The target is a 2Fe-2S ferredoxin-type domain-containing protein from Burkholderiales.

Target sequence: MTDTPDPTDSAAYAVTLLPGQWRFLATGDDTLLAAAARAGVRIPSACRNGTCRTCMCRLAQGEVAYPGGRPGLTADEMEEGWILACVARPRADLRIDAPGASALEKTTPRPIITGPRR

Starting nanobody, numbered sequentially along the chain: EVQLVESGGGLVQPGGSLRLSCAASGFTFRLSAMSWVRQAPGKGLEWVATINAFGDRTYYVDSVKGRFTISRDNAKKSLYLQMNSLRAEDTAVYYCARAYYDYYDNPDEPEIDHRGQGTLVTVSS

In silico complex, binder last:
Amino acid sequence: MTDTPDPTDSAAYAVTLLPGQWRFLATGDDTLLAAAARAGVRIPSACRNGTCRTCMCRLAQGEVAYPGGRPGLTADEMEEGWILACVARPRADLRIDAPGASALEKTTPRPIITGPRR
Amino acid sequence: EVQLVESGGGLVQPGGSLRLSCAASGFTFRLSAMSWVRQAPGKGLEWVATINAFGDRTYYVDSVKGRFTISRDNAKKSLYLQMNSLRAEDTAVYYCARAYYDYYDNPDEPEIDHRGQGTLVTVSS
């Protein structure tokens, strides 16, 4: 809708986590876990490398990919729509059954560390 | 590069109001939760308020609830803080901040990644 696109304004997919209706945006280069956290939404995690299944949730609508390698899900689980949010990256707008989602409401201030964080 | 430019501070009497603004550039603003933090003279940084990326959820430190309202305009890449019923203890430099979550070190305790130069709010008789 803008007349002059911002050159840093990346295309993003809308993600909705159910039942709590947590909403955030994620690019195709984001894992769902990282995009949620950036947007103030917590998805439970532990290993964050796709092996322990703590971030397991169910895709109700949309599509994800795993460019970093196969997730720690069985073929049957993947066919049924199960995903690992810590390694899944969106390829469409998503609706996800993630009843463990919650707010990351506080921010703990500390000195800014300069560097290439985006 | 990431830039956050705060404005709207000034001298105000107790009970007064101010509206702070923050202009953001150098990152995709609509993807990030944003926060206001403040630093009173001689004190450390204190978290004041956070708004999620969509702007539909807001959170406040207890001392400002009911008096301050955080808001954002993603089309204008701008963050705001409406401050009403100001008190002397609200005197501080206020910073607009992009929320940072160190996913690998401490994913459950979000941190401030970037902040601007700040804008001074002085509440004095």
């Amino acid at each position: 809708m803008t007349d002059t696109p911002d050159p840093t304004d990346s295309a993003a997919y809308a993600v909705t986590l159910l039942p709590g209706q947590w909403r955030f945006l994620a690019t195709g280069d984001d894992t769902l876990l990282a995009a949620a956290a950036r947007a103030g939404v917590r998805i439970p995690s532990a290993c964050r490398n796709g092996t322990c299944r703590t971030c397991m949730c169910r895709l109700a609508q949309g599509e994800v990919a795993y460019p970093g390698g196969r997730p720690g899900l069985t073929a049957d689980e993947m066919e049924e729509g199960w995903i690992l949010a810590c390694v899944a990256r969106p390829r469409a707008d998503l609706r996800i059954d993630a009843p463990g989602a919650s707010a990351l409401e506080k921010t703990t201030p500390r000195p800014i560390i300069t560097g290439p964080r985006r | 590069e990431v830039q956050l430019v705060e404005s709207g501070g000034g001298l105000v009497q107790p009970g007064g109001s101010l509206r702070l603004s923050c202009a953001a550039s150098g990152f995709t603003f609509r993807l990030s939760a944003m926060s206001w933090v403040r630093q009173a003279p001689g004190k450390g940084l204190e978290w004041v308020a956070t708004i999620n990326a969509f702007g539909d959820r807001t959170y406040y430190v207890d001392s400002v609830k009911g008096r301050f309202t955080i808001s954002r305009d993603n089309a204008k890449k701008s963050l705001y803080l409406q401050m009403n019923s100001l008190r002397a203890e609200d005197t501080a430099v206020y910073y607009c901040a992009r929320a940072y979550y160190d996913y690998y070190d401490n994913p459950d305790e979000p941190e401030i990644d970037h902040r601007g130069q700040g804008t001074l709010v002085t509440v004095s008789s």

All structures and binding effects described here are predicted by computation, not measured in a laboratory.

The first mutant combines L31→I in the binder's CDR1 with D102→G in CDR3, and it is predicted to bind far less tightly than the starting design. Binder L31 rests against target L25 and R38, while D102 has no steady partner. The mutant cannot be placed reliably on the target, so neither substitution can be singled out. The starting design remains the current lead.

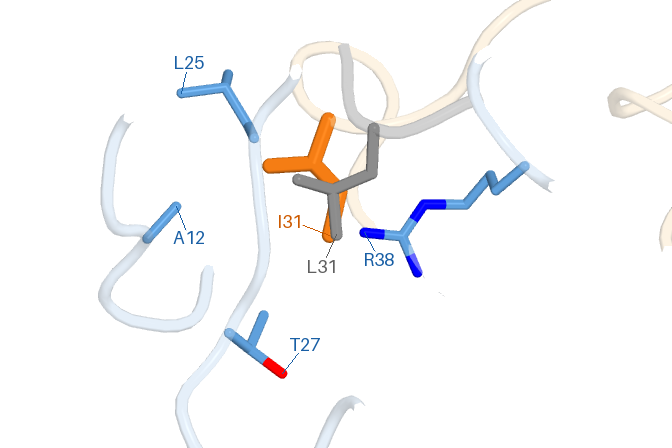
L31→I beside target L25 and R38, with the old side chain in gray, the new one in orange and target residues in blue. These views use one predicted model apiece and draw its polar contacts as dashes; the text counts only contacts that most of the models share.

The predicted effect of F54→L, in CDR2, is positive. Both side chains lie against the target strand formed by R23, F24 and L25, and elsewhere binder D108 loses its salt bridge to target R42. These contacts do not explain the gain, though a smaller, more flexible hydrophobic group may fit the strand better. L54 is carried forward.

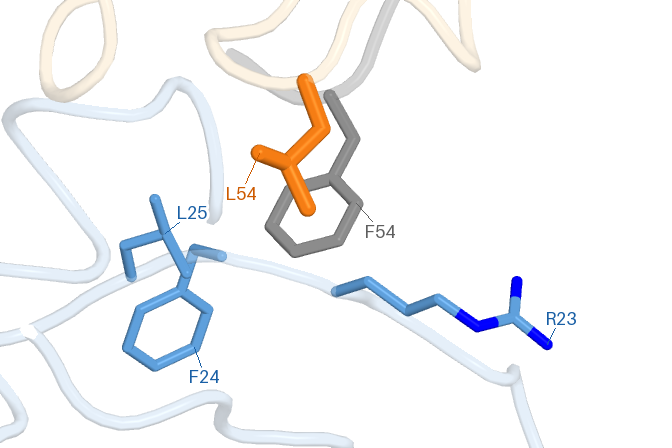
F54→L with target R23, F24 and L25.

After R57→T in CDR2 and I112→W in CDR3, the binder is expected to bind much more loosely. In the current lead, R57 lies against target W22 and hydrogen-bonds to the backbone of G20 and Q21, while binder I112 only grazes the target's own I112. No dependable complex emerges for the mutant. Threonine probably lacks arginine's reach, but the bulky tryptophan could also be responsible.

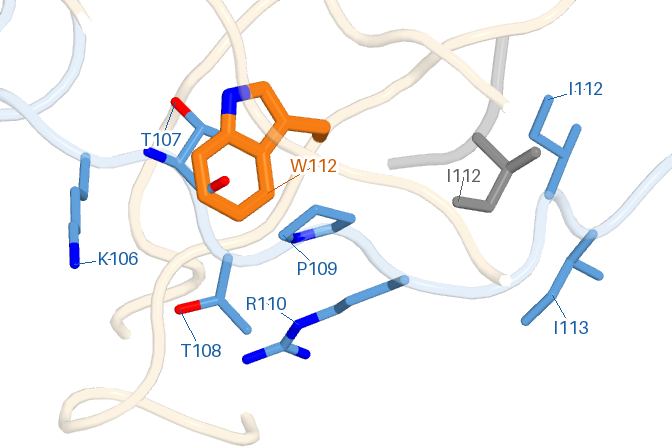
Binder I112→W, laid onto the earlier design's pose, near target K106 through R110.

Binding by the mutant with R30→V and S32→L, both in CDR1, is predicted to surpass that of the current lead. V30 still touches target L25 but gives up arginine's salt bridge to D9 and hydrogen bond to S10. L32 settles against target R38, which serine hardly reached. As the pose shifts, binder A99 also meets R38 and binder L31 leaves it. Nonpolar contact with the arginine's long stem may outweigh the lost polar bonds. Both substitutions are kept, with the credit undivided.

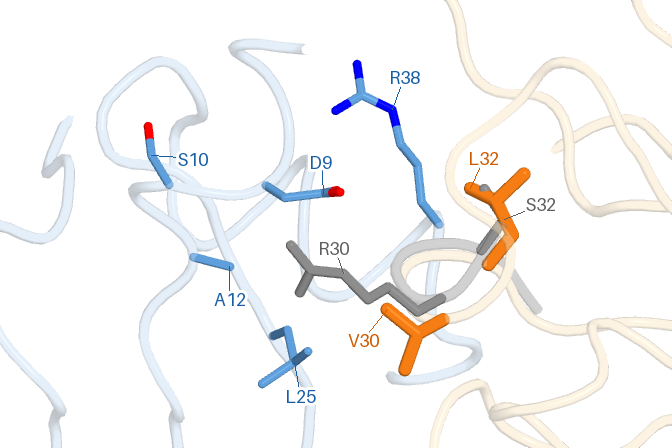
R30→V and S32→L with target D9, S10, L25 and R38.

The mutant with V30→I in CDR1 and N52→R in CDR2 is modelled as a severely compromised binder. I30 retains the contact with target L25. R52 presses against target W22 and G40, which asparagine only brushed, while binder R57 loses its hold on target W22 and Q21. The new arginine may be displacing a useful neighbour, so an added contact need not be a net gain.

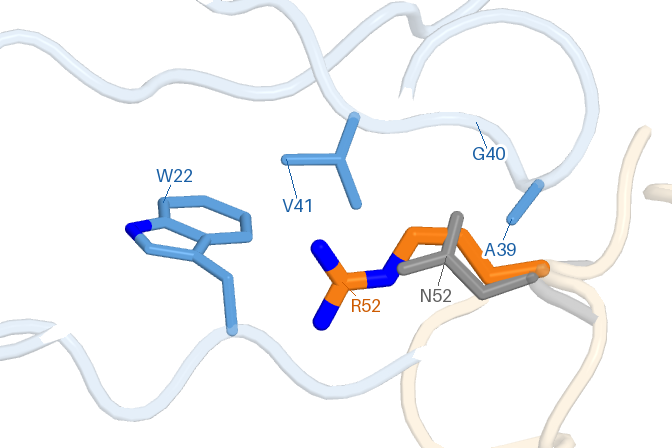
N52→R among target W22, A39, G40 and V41.

When it comes to A53→V in CDR2, predicted binding gets much worse. Binder A53 nestles against target A39, and their backbones share a hydrogen bond. With valine, no convincing bound arrangement is found. Because this substitution stands alone, the loss belongs to position 53, where the chains probably approach too closely to admit a branched side chain.

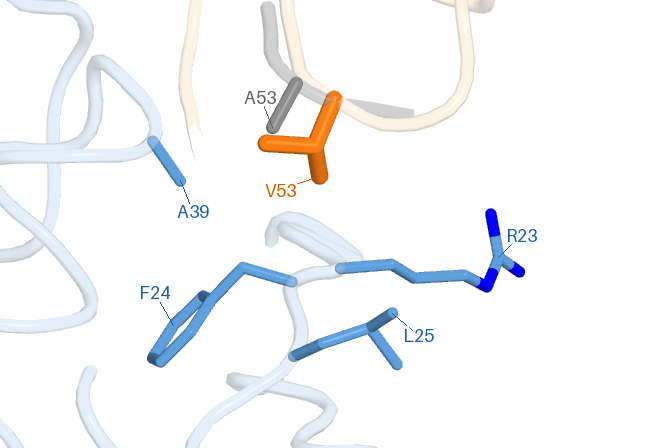
A53→V with target A39 and R23 through L25.

Taken together, L32→I in CDR1 and Y59→M in CDR2 are expected to give far weaker binding than the current lead. I32 still meets target R38, but the pose moves and binder A99 loses that contact. Methionine trades tyrosine's target partners, A103 and E105, for L104 and K106. Either the altered branching at 32 or the missing aromatic ring at 59 could spoil the fit.

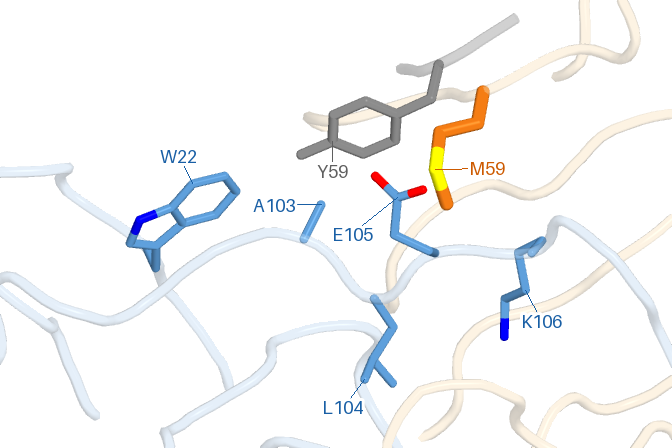
Y59→M beside target W22 and A103 through K106.

The computed effect of L32→S in CDR1 with Y100→F in CDR3 is strongly negative. Serine scarcely reaches target R38, and phenylalanine exchanges tyrosine's contact with target R117 for a glancing one with R118. In the shifted pose, binder L31 regains a backbone hydrogen bond to R38, but binder A99 parts from that residue. This fits a useful role for leucine at 32, although the lost tyrosine hydroxyl may matter too.

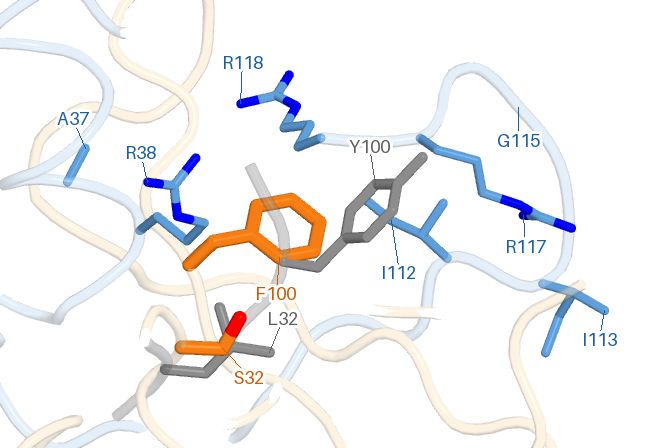
L32→S and Y100→F with target R38, R117 and R118.

After T28→Y in CDR1 and D105→Q in CDR3, the binder is predicted to hold the target much more loosely. Both original residues make only faint contacts. Y28 now leans on target S10, while Q105 has no lasting partner. The binder moves, separating its A99 from target R38 and its H114 from target I112. Even peripheral substitutions, it seems, can disturb packing elsewhere.

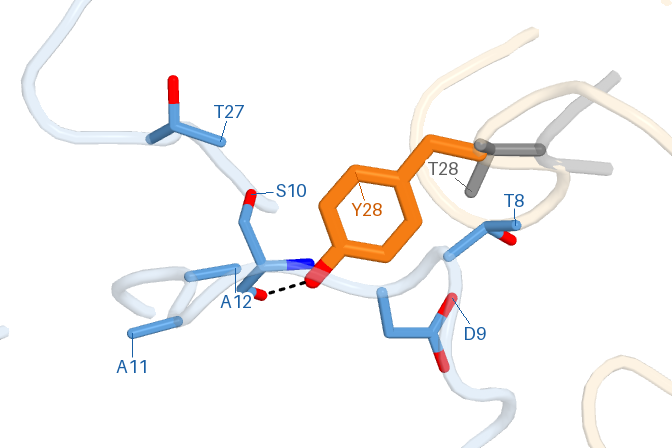
T28→Y near target T8, D9 and S10.

Predicted binding by the mutant with L32→I in CDR1 and A53→K in CDR2 trails that of the current lead by a wide margin. The original residues touch neighbouring positions on a target helix, R38 and A39, and the mutant has no trustworthy placement. Crowding by lysine would agree with the A53→V result, though isoleucine may contribute.

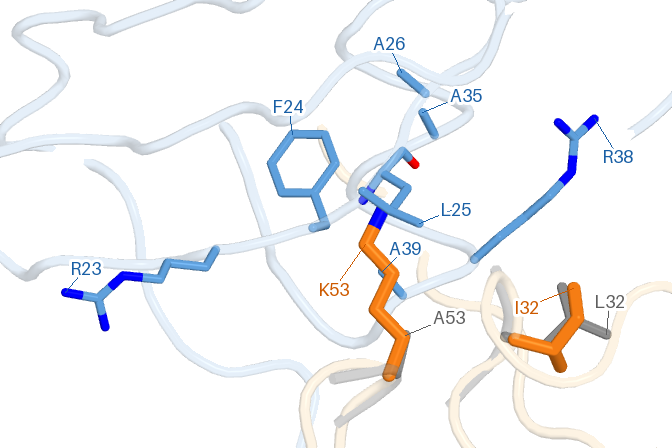
L32→I and A53→K, laid onto the earlier design's pose, with target L25, R38 and A39.

The mutant with A99→F and D108→W, both in CDR3, behaves in the predictions as an improved binder. F99 keeps alanine's contact with target R38 and extends to G40 and T107. W108 gives up a salt bridge to target R42, present again in the current lead, to lie against A46 and R48 and hydrogen-bond to R48 through its backbone. The pose adjusts, and binder D105 pairs with target R110. The large rings plausibly cover surface the smaller residues left open, but neither is tested alone. Both join the current lead.

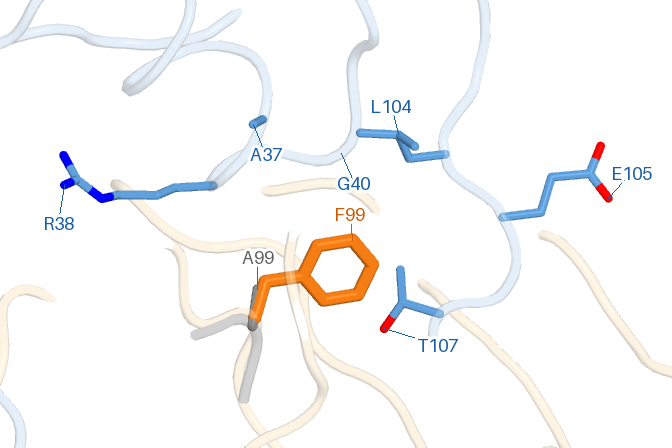
A99→F among target R38, G40 and T107.

With D56→P and Y59→N, both in CDR2, modelled binding gets much worse. Proline removes the salt bridge to target R23, and asparagine abandons tyrosine's contacts with target A103 and E105. Nearby, binder T50 loses its hydrogen bond to the E105 backbone, and framework W47 moves from target E105 and K106 to T107. The cost probably reflects the lost charge pair, the lost aromatic packing, or both.

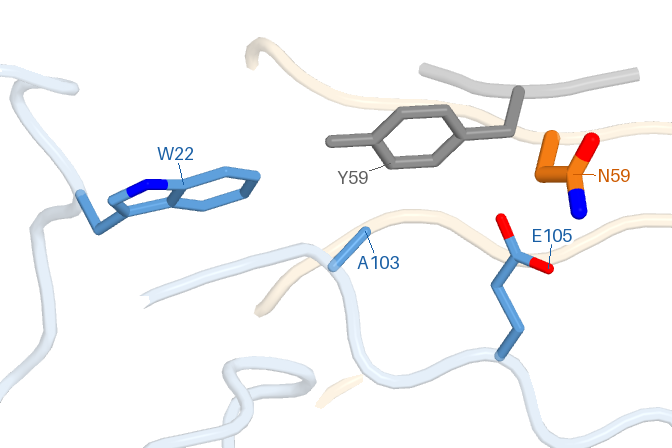
Y59→N with target W22, A103 and E105.

Taken alone, I112→H in CDR3 is predicted to leave the binder far weaker than the current lead. By now binder I112 rests on target P109, and its backbone hydrogen-bonds to target T107, T108 and R110. Histidine merely skims this loop, and those bonds disappear as the pose changes. A side chain can evidently affect bonds it does not make itself, perhaps by holding the backbone in register.

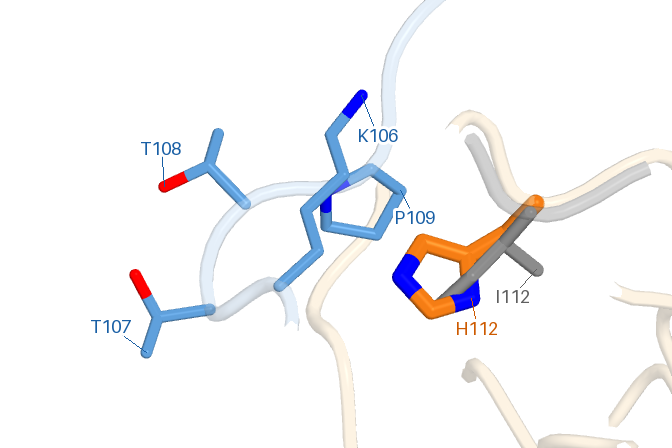
Binder I112→H beside target K106 through P109.

The predicted effect of D56→E, in CDR2, is about neutral. Glutamate preserves the salt bridge to target R23, suggesting that this site tolerates an extra methylene when the negative charge remains. Binder E109 also gains a salt bridge to target R42, without clear benefit. The current lead keeps D56.

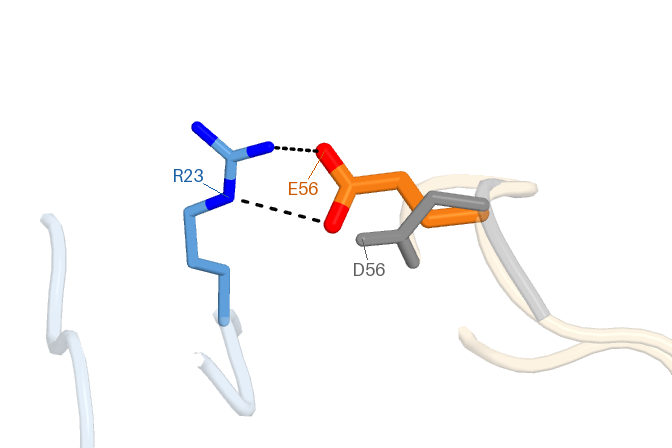
D56→E with target R23.

After Y101→E and P107→Y, both in CDR3, the binder is expected to bind more loosely. Binder Y101 covers target A34 and A37 and hydrogen-bonds to R38 and R48, whereas glutamate only leans against R38. Y107 loses the bond that proline's backbone made to target R48, and in the altered pose binder D105 separates from target R110. A carboxylate probably suits the alanine patch less well than a ring, though either substitution could cause the decline.

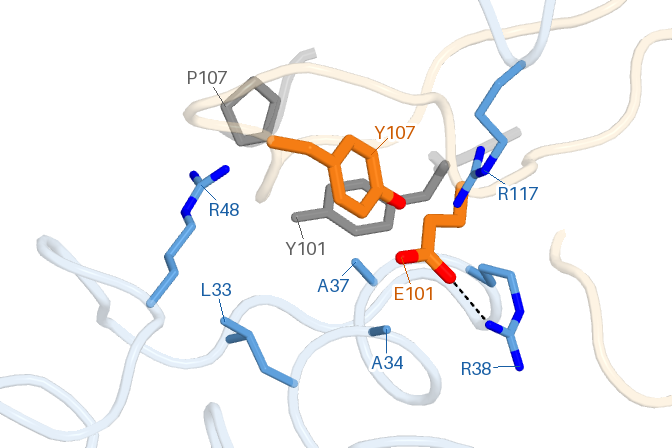
Y101→E and P107→Y with target A34, A37, R38 and R48.

Computed binding by the mutant with L31→V in CDR1 and I112→T in CDR3 falls far behind that of the current lead. V31 adds contacts with target A26 and R38. T112 bonds to the backbone farther along the target's tail, at I112 and T114. Meanwhile, binder A33 loses its backbone bond to target R38 and its contact with A39. The new contacts apparently cannot compensate for a changed register on the tail and a disturbed grip on the helix.

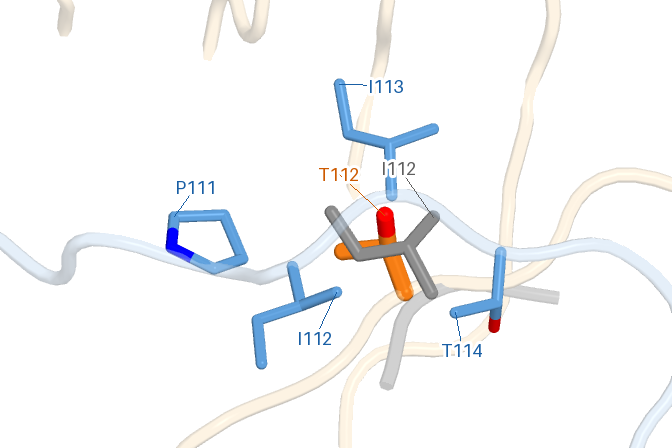
Binder I112→T with target P111 through T114, the old binder laid onto the new pose.

The mutant with A53→E and R57→K, both in CDR2, is predicted to be a badly compromised binder. Its position on the target is too uncertain to assign contacts. Glutamate, like valine and lysine at 53, may be too large beside target A39. Lysine at 57 keeps the positive charge but lacks arginine's flat, hydrogen-bonding end group, which may suit target G20, Q21 and W22.

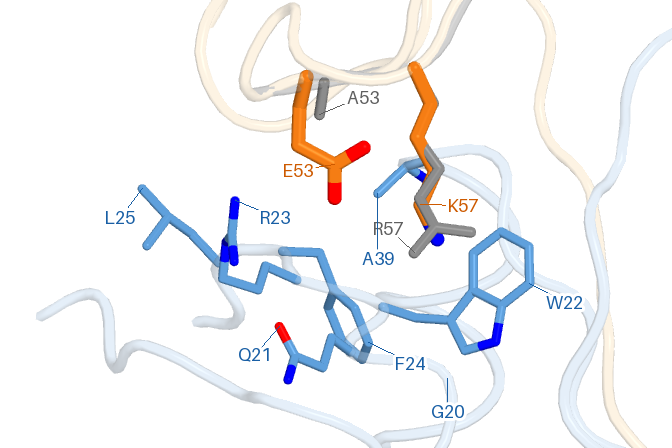
A53→E and R57→K, laid onto the earlier design's pose, with target G20, Q21, W22 and A39.

The best design in the series carries R30→V, S32→L, F54→L, A99→F and D108→W. It is predicted to bind far better than the starting design, and its interface is modelled with confidence.

Final sequence: EVQLVESGGGLVQPGGSLRLSCAASGFTFVLLAMSWVRQAPGKGLEWVATINALGDRTYYVDSVKGRFTISRDNAKKSLYLQMNSLRAEDTAVYYCARFYYDYYDNPWEPEIDHRGQGTLVTVSS

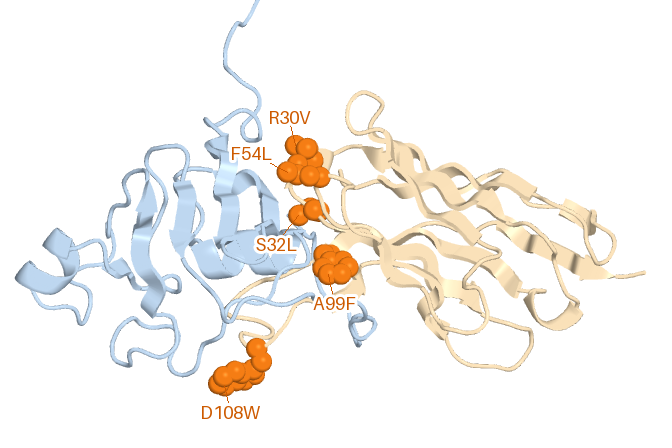
The whole final complex, with the target in pale blue, the binder in pale orange and side chains that differ from the start as orange spheres.

Against this target, the predictions favor a binder that surrounds the helix at A34 through A39 with nonpolar and aromatic side chains. Binder L32 and F99 cover target R38, binder Y101 covers target A34 and A37, and small alanines at binder positions 33 and 53 allow the backbones to hydrogen-bond. Along the target's G20 to L25 stretch, the favored binder has aliphatic residues at 30, 31 and 54, either acidic residue at 56, and arginine at 57. Binder W108 engages target A46 and R48, while binder W47, T50, Y59 and I112 hold the target's tail between A103 and R110.

The clearest things to avoid are a larger side chain at binder position 53 and histidine in place of its I112. Preferences drawn from paired substitutions are less certain, but they argue against arginine at 52 and against removing the rings at 59 and 101. Throughout, the predictions favor added packing only when the established hold on the strand, helix and tail largely survives.